The target is Regulator of ribonuclease activity B domain-containing protein, from the Rhizobium/Agrobacterium group.

Target sequence: MSLFEENAAILQKMESDGKDLSSPRSVDFCHVFPDKVSADAFARMAEAQGFAVAVDEVERETNPWDVTASKDMTPTCGAITSIEDRLDAVARSYQGRADGWGFFNV

Starting antibody Fv, with heavy and light chains each numbered sequentially: VH: EVQLVQSGAEVKKPGSSVKVSCKASGGSFSLSAFSWVRQAPGQGLEWMGVIILIYDRLNYAQKFQGRVTITADESTSTAYMELSSLRSEDTAVYYCARMDESSSGQPRFYWGQGTLVTVSS VL: NFMLTQPHSVSESPGKTVTISCTRSSGTTTLPRVQWYQQRPGSAPTTVIYENSKRPSGVPDRFSGSIDSSSNSASLTISGLKTEDEADYYCQSYAGMGMYAVFGGGTKLTVL

Structure prediction before any mutation:
């Protein structure tokens, strides 16, 4: 199942349960990194692209550095998938990877 | 309108397991995140883990990794927390807390009434 | 995870204003959302502030929350203190993605 198909299924479930996805809202794109230097480098790039970012150390043995990049946007499947793919590619250049997305913030 | 009703108090022996249930009513169960938080006598709130249903994600506090299992049953709108290899220091009130986003920004964090688990020999 | 530090106790007289602080142990570039819970003895916690400064229905407007990003801190302010406000107060925020919750150690508020 493609990333687009996975995201479509999530969004369809949200709509079928009554969530309004037609207006802009904050979308959170999550990434994990092996060390702070890599996380901070990714965070600087994401901030330069207009995302609000948070860098946190989590008590996890593997990839304990989380970077959340957030953006106000209309959460269409195409837009979410495009951003997720793009940020994953950048995260991988800093030894990290994408780790999902969602509406975790308001 | 959102309510969380937990299973009743339990008395357990060291080395056994306990499974606490949290029945949710109101709101959409599948859009919810359920945290489990415990409180030992005279102590503060201690987060144990969360299940985020729409994203199919589980996160456990490292302290409980390997001993805690958090699950949910959408057909009964019930979240569960199971803690194994119980010790006397696991004596606490166990709370479920619903952390869902409503479509209109309704209040977050509804708490269950708590479940006292006493571990004694 | 970062830690959230609260004073162990605070006290103030009825009618006065108290502020309870909640300070993060390490910095971030984005301040995560902060909740405040009130817990009376023998009771489950209840939410008095969510998302930094919002009040649930039924919570009086004398409860207010604020964030100071420059000091990585949050504050709960209770004005017009009443004896019924005597309780333990916890701040809570998130570490990383996926609602990995971090709780402060709690503050016992005494209304003298």
């Amino acid at each position: 199942m493609s990333l687009f198909e996975e995201n479509a299924a999530i969004l369809q479930k949200m709509e079928s349960d009554g969530k309004d996805l037609s207006s802009p809202r904050s979308v959170d794109f999550c990434h994990v990194f092996p060390d702070k230097v890599s996380a901070d480098a990714f965070a600087r790039m994401a901030e330069a692209q207009g995302f609000a970012v948070a860098v946190d150390e989590v008590e996890r043995e593997t990839n304990p550095w989380d970077v959340t990049a957030s953006k106000d946007m209309t959460p269409t499947c195409g837009a979410i998938t495009s951003i997720e793919d793009r940020l994953d590619a950048v995260a991988r250049s800093y030894q990290g990877r994408a780790d999902g997305w969602g509406f975790f913030n308001v | 309108e959102v309510q969380l009703v937990q299973s009743g108090a339990e008395v357990k022996k060291p080395g056994s397991s306990v499974k606490v249930s949290c029945k949710a009513s109101g709101g959409s169960f599948s859009l919810s995140a359920f945290s489990w938080v415990r409180q030992a006598p005279g102590q503060g709130l201690e987060w144990m883990g969360v299940i985020i249903l729409i994203y199919d994600r589980l996160n456990y506090a490292q302290k409980f990794q390997g001993r805690v299992t958090i699950t949910a049953d959408e057909s009964t709108s019930t979240a569960y927390m199971e803690l194994s290899s119980l010790r006397s220091e696991d004596t606490a009130v166990y709370y479920c807390a619903r952390m869902d986003e409503s479509s209109s920004g309704q209040p977050r964090f509804y708490w269950g009434q708590g479940t006292l688990v006493t571990v004694s020999s | 995870n970062f830690m959230l530090t609260q004073p162990h106790s605070v006290s103030e007289s009825p009618g006065k204003t108290v502020t309870i602080s909640c300070t993060r142990s390490s910095g971030t570039t984005t301040l995560p959302r902060v909740q405040w819970y009130q817990q009376r003895p023998g009771s489950a916690p209840t939410t008095v502030i969510y998302e930094n400064s919002k009040r649930p229905s039924g919570v009086p407007d004398r409860f207010s929350g604020s964030i100071d990003s420059s000091s990585n801190s949050a504050s709960l302010t209770i004005s017009g203190l009443k004896t019924e406000d005597e309780a333990d107060y916890y701040c809570q925020s998130y570490a990383g993605m996926g609602m990995y919750a971090v709780f402060g150690g709690g503050t016992k508020l005494t209304v003298l």

Every structure and binding outcome here comes from computational prediction, not measurement.

The first mutant, heavy L31W/R57D with light T30M, ranks far below the starting design, which remains the reference. In the reference, heavy L31 rests against target M14, D17 and K19, heavy R57 forms a salt bridge with target D99, and light T30 touches target A54. The mutant cannot be placed reliably. Crowding by tryptophan or repulsion between aspartates could contribute, but the effects cannot be separated.

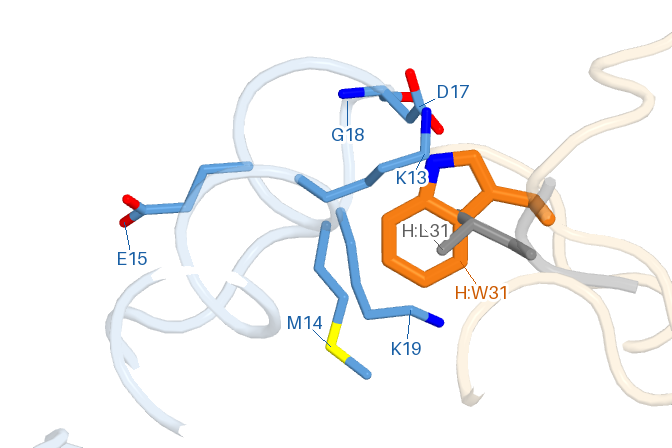
Heavy L31W laid onto the reference pose, with the old side chain gray, the new one orange, and target residues including M14, D17 and K19 blue. Dashes in these pictures mark polar contacts in a single prediction; a bond that most other predictions lack is treated as absent in the text.

Heavy I54D lowers predicted affinity. The isoleucine lies against target K13 and M14 in a helix, whereas the aspartate pairs with target K19. The pose shifts, and heavy R57 loses its bonds to target D99. The new salt bridge and some added packing elsewhere apparently fail to make up for the lost interactions.

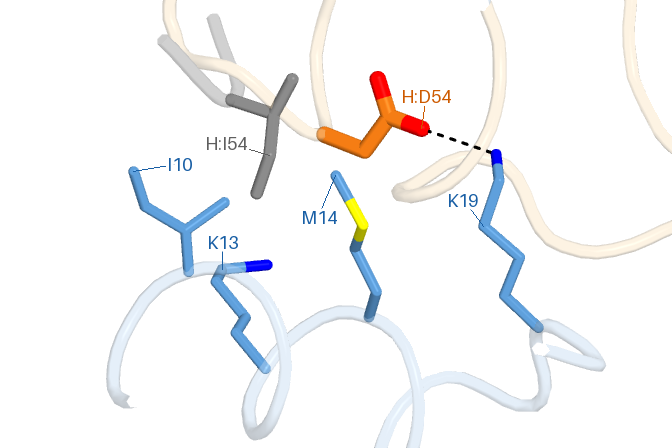
Heavy I54D with target I10, K13, M14 and K19.

Heavy Y55D with light T30I/E51P is expected to be a weaker binder. Heavy Y55 normally fits against target I10, M14, G102 and F104 and hydrogen-bonds to the backbone of target F103. Light T30 meets target A54, and light E51 grazes target V106. In the shifted pose, none of the replacements keeps a steady contact. Losing the aromatic ring is a plausible cause, though it is not isolated.

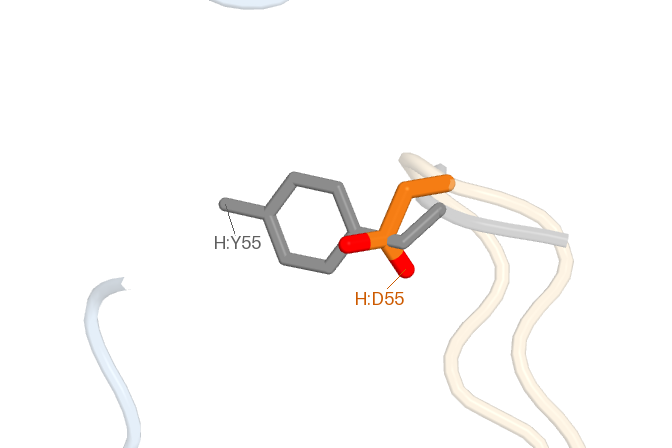
Heavy Y55D, with the old binder laid onto the new pose and no target residue close enough to draw.

Predicted binding is far weaker for heavy I54Y with light E51I/M99P. Light E51 and M99 only brush target V106 and F104, respectively, while heavy I54 sits against the target helix. Tyrosine may be too large there, or proline may distort light CDR-L3, but the mutant has no dependable pose from which to judge.

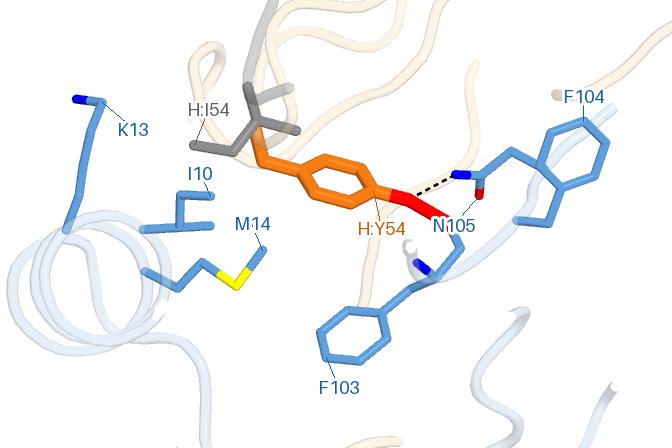
Heavy I54Y with target I10, K13, M14 and F103 to N105.

Heavy L31H ranks far lower than the reference. The leucine covers target M14, D17 and K19, and with histidine the complex has no well-defined arrangement. Because this mutation stands alone, it shows that heavy position 31 is sensitive. A flat, polar ring probably fits the methionine and its neighbors less well than an aliphatic side chain does.

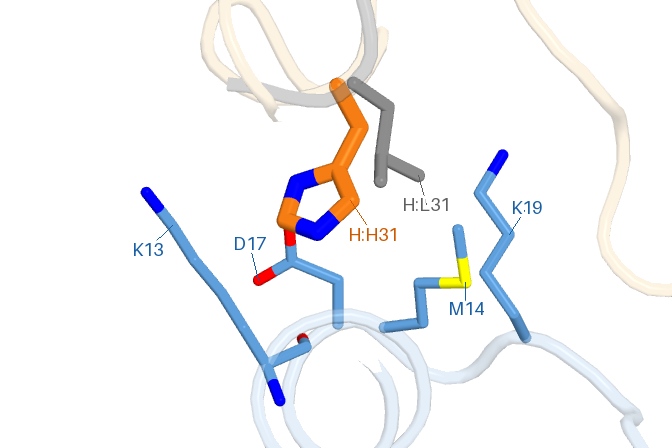
Heavy L31H with target K13, M14, D17 and K19.

Heavy R57W with light T28S leaves predicted affinity about unchanged. Tryptophan gives up the arginine's salt bridge and backbone hydrogen bond to target D99, keeping only a glancing contact. Light S28 loses the threonine's faint contact with target V55 and D56. The heavy R57 salt bridge thus appears dispensable here. Neither mutation is kept.

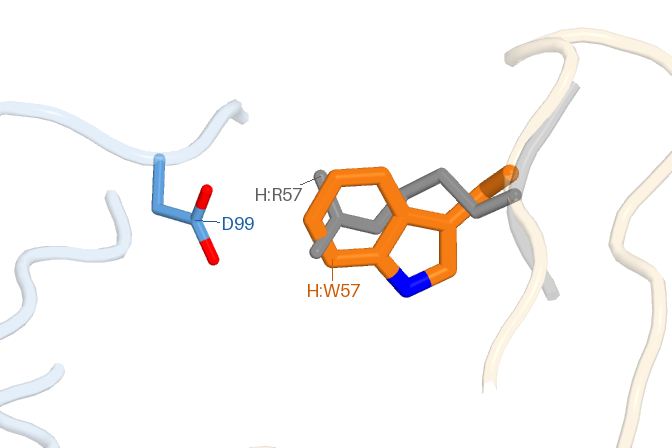
Heavy R57W with target D99.

For heavy Y55N with light G96S, predicted affinity falls sharply. No reliable pose emerges. Asparagine can form hydrogen bonds but lacks the broad ring that spans target I10, M14, G102 and F104. Light G96 lies just within reach of target D56, V58, D66 and T68, so adding a side chain there could also interfere.

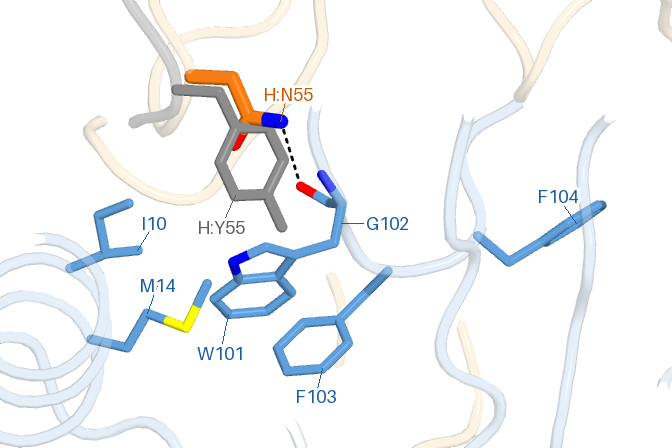
Heavy Y55N with target I10, M14 and W101 to F104.

Heavy S30I/Y55I is expected to be a much weaker binder. Isoleucine side chains cannot supply the hydrogen bonds that heavy S30 makes to target D17 and heavy Y55 makes to the target F103 backbone. The mutant's placement is uncertain, but the result suggests that hydrophobicity alone is insufficient at this pair of positions.

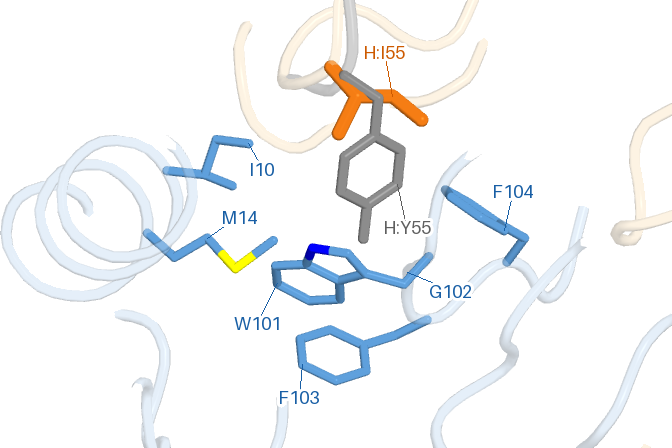
Heavy Y55I with target I10, M14 and W101 to F104.

With heavy L31P/Y55S, predicted binding is far weaker. Both original side chains lean on target M14, and the mutant yields no trustworthy pose. Serine removes most of the tyrosine's packing surface, and proline restricts the CDR-H1 backbone, so together they probably dismantle the hydrophobic contact with the target helix.

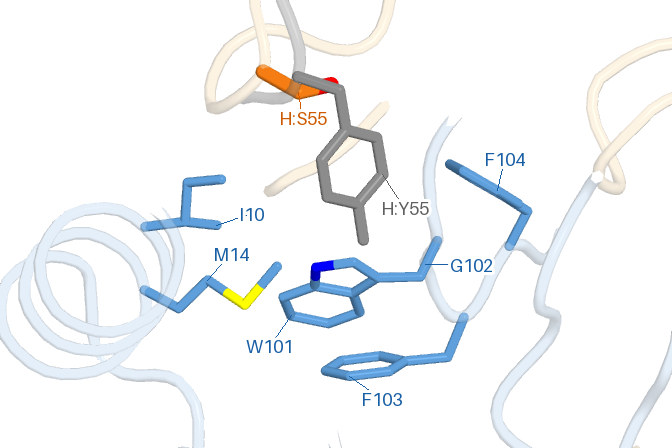
Heavy Y55S with target I10, M14 and W101 to F104.

Light M99K ranks far higher and becomes the reference. The methionine only skims target F104, whereas lysine forms salt bridges with target D66 and D99 on the strands. A long, positive side chain seems well matched to this acidic patch. The pose also shifts: light M97 gains packing against target W101 and G102, and light R33 trades its hydrogen bond to the target F104 backbone for a salt bridge with target D28.

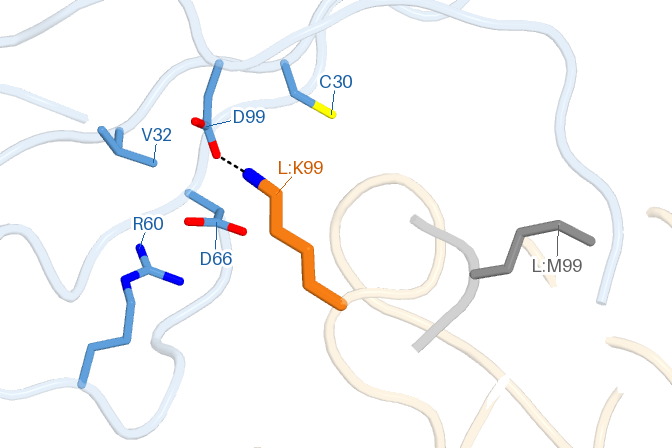
Light M99K, with the old binder laid onto the new pose, beside target C30, V32, R60, D66 and D99.

Predicted affinity decreases with heavy I54A and light Q35Y. Alanine still touches target M14 but no longer reaches target K13. Light Y35 meets target F104, where glutamine had only a marginal contact with target V106, and light K99 loses its bridge to target D66. Either the reduced helix coverage or that lost bridge could outweigh the added aromatic contact.

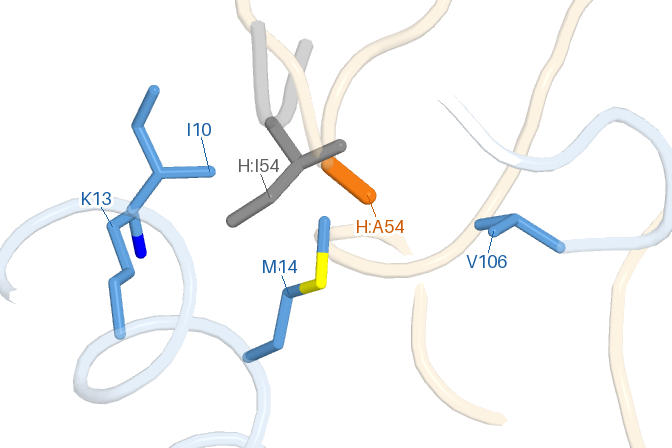
Heavy I54A with target I10, K13, M14 and V106.

Heavy R57V with light R33S ranks far lower. In this reference, heavy R57 merely grazes target W101, and valine makes no lasting contact. Light S33 loses the arginine's salt bridge to target D28 and only brushes target S26. That bridge is the more obvious loss, although removing two positive charges near an acidic target may also matter.

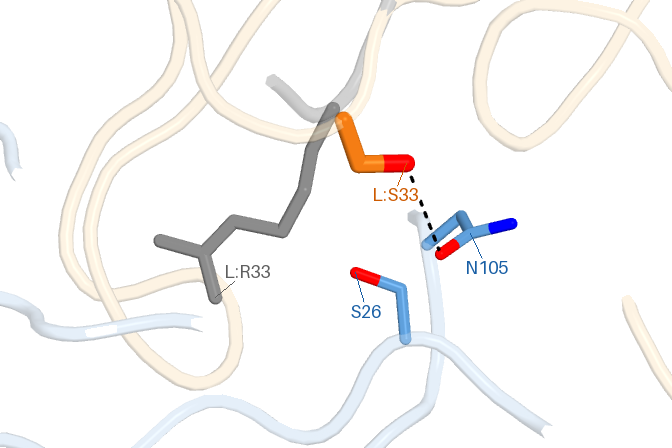
Light R33S, with the old binder laid onto the new pose, beside target S26 and N105.

Light P32F/Y94F strengthens predicted binding, and both mutations are carried forward. Light Y94 has only slight contact with target F104, N105 and V106, while phenylalanine settles against F104. Light position 32 has no steady contact before or after. Light R33 and E51 also come to rest on target F104, and light L31 on target A54. Better enclosure of the target's aromatic ring may explain the gain, but neither mutation can be credited alone.

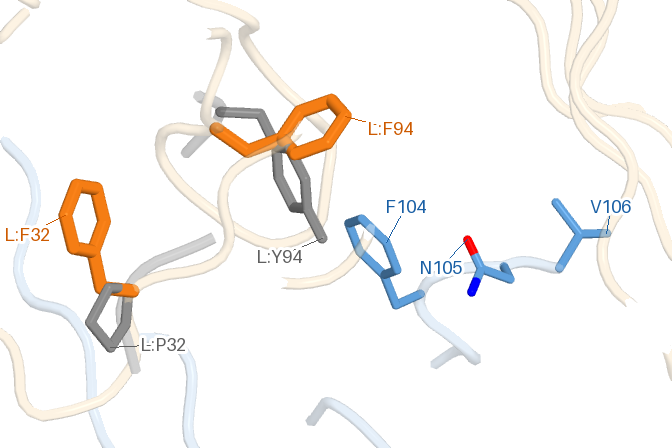
Light Y94F and P32F with target F104, N105 and V106.

Heavy M99L/D100T/S102D is expected to be a stronger binder and becomes the reference. The mutated residues' own contacts do not explain this: leucine only skims target F104 and N105 where methionine pressed against N105, threonine loses a faint contact with target N105, and heavy position 102 stays unengaged. The effect may be indirect, since heavy L31 and I54 now reach target V106 and heavy E74 pairs with target K13. Meanwhile, heavy E101 loses its bridge to target R25, and light T29 releases target V53 and A54.

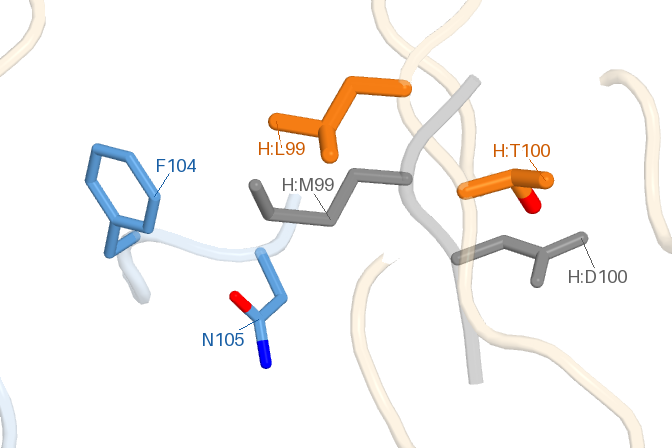
Heavy M99L and D100T with target F104 and N105.

Heavy S30Q with light M97I ranks about level with the reference and is not kept. Glutamine exchanges the serine's hydrogen bond to target D17 for packing against target K13, while heavy S28 picks up a bond to target D17. Light I97 extends the methionine's contact with target A54 and T68 to V55, D56, D66 and V67. This broader footprint may be offset by heavy L31 leaving target V106 and light K99 leaving target C30.

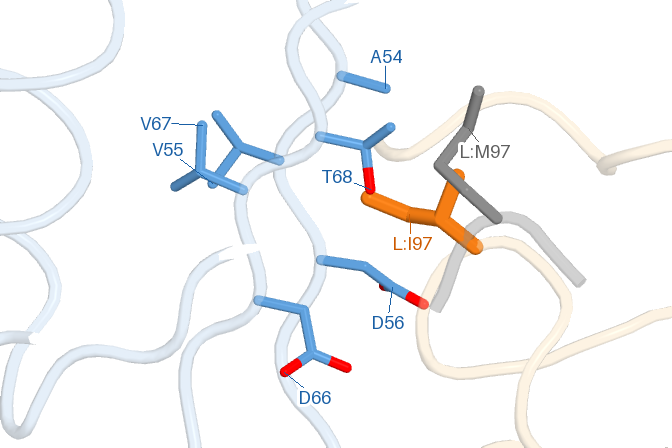
Light M97I with target A54 to D56 and D66 to T68.

Heavy L31E greatly decreases predicted affinity. Leucine contacts target M14, D17, K19 and V106, but glutamate retains only D17, placing like charges together. Heavy I54 also loses target V106. Repulsion probably adds to the cost of lost nonpolar packing, and the histidine result likewise suggests that polar side chains suit this site poorly.

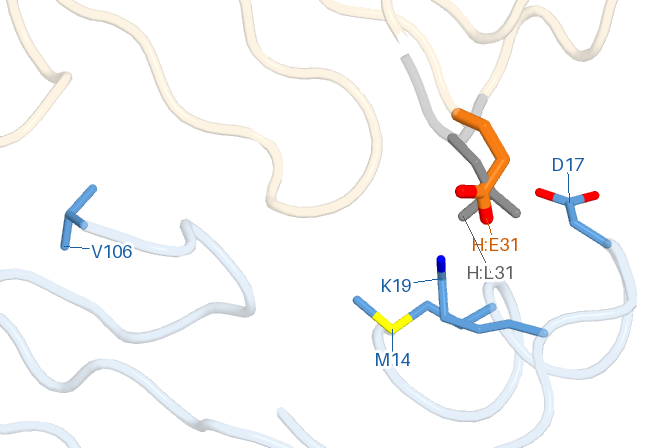
Heavy L31E with target M14, D17, K19 and V106.

Light R33S on its own weakens predicted binding. Here the arginine lies against target F104, and serine makes no steady contact. Heavy L31 and I54 also lose target V106, and heavy P107 loses target N105. Together with the earlier mutant containing light R33S, this suggests that arginine's reach is useful, whether it serves a salt bridge or packing.

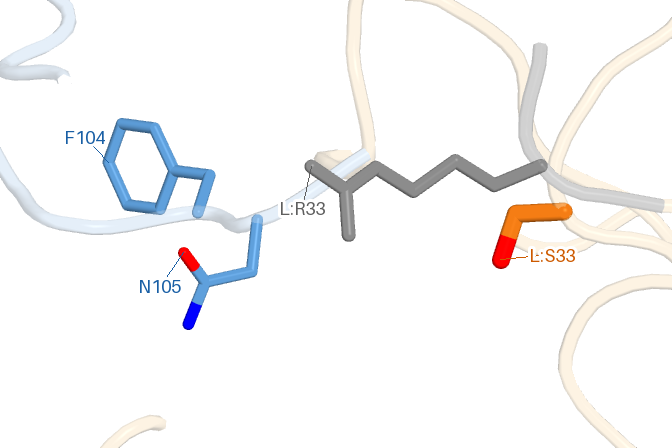
Light R33S with target F104 and N105.

The best design overall carries heavy M99L/D100T/S102D and light P32F/Y94F/M99K. It ranks far higher than the starting design, and its interface is predicted with confidence.

Final sequence: VH: EVQLVQSGAEVKKPGSSVKVSCKASGGSFSLSAFSWVRQAPGQGLEWMGVIILIYDRLNYAQKFQGRVTITADESTSTAYMELSSLRSEDTAVYYCARLTEDSSGQPRFYWGQGTLVTVSS VL: NFMLTQPHSVSESPGKTVTISCTRSSGTTTLFRVQWYQQRPGSAPTTVIYENSKRPSGVPDRFSGSIDSSSNSASLTISGLKTEDEADYYCQSFAGMGKYAVFGGGTKLTVL

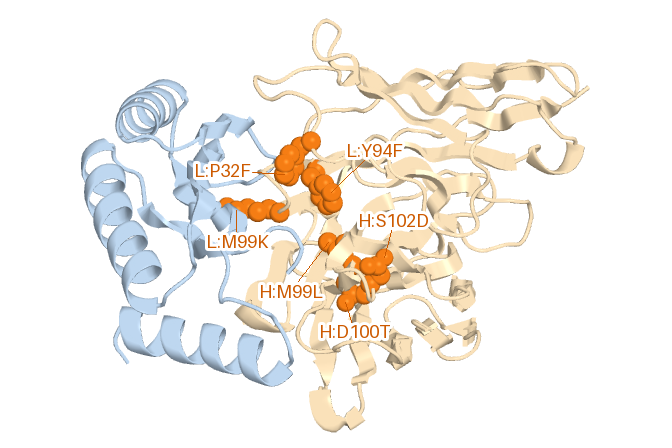
The whole final complex, with the target pale blue, the binder pale orange, and side chains that differ from the start as orange spheres.

On the target helix, the predictions favor close nonpolar packing around M14. They prefer leucine at heavy 31 and isoleucine at heavy 54, both of which also reach target V106 in the final design. Tyrosine at heavy 55 combines ring packing with a hydrogen bond to the target F103 backbone. Every mutant replacing it ranks lower, although each also carries other mutations.

On the target strands, the predictions favor lysine at light 99, facing target D66 and D99, which gives the clearest gain from a single mutation. Around target F104, they favor the long arginine at light 33 and phenylalanines at light 32 and 94, all of which contact that ring in the final design. The phenylalanines are supported only as a pair, and heavy L99, T100 and D102 only as a group.

The changes to avoid are polar or acidic side chains at heavy 31, aspartate at heavy 54 and shortening light 33 to serine. Large size changes at heavy 31 or 54 and loss of the heavy 55 ring also look unfavorable, on the evidence of combined mutations. Heavy 30 and 57 and light 28 and 97 tolerate some substitution, but an extra salt bridge or a wider footprint does not necessarily raise predicted affinity when existing packing is lost.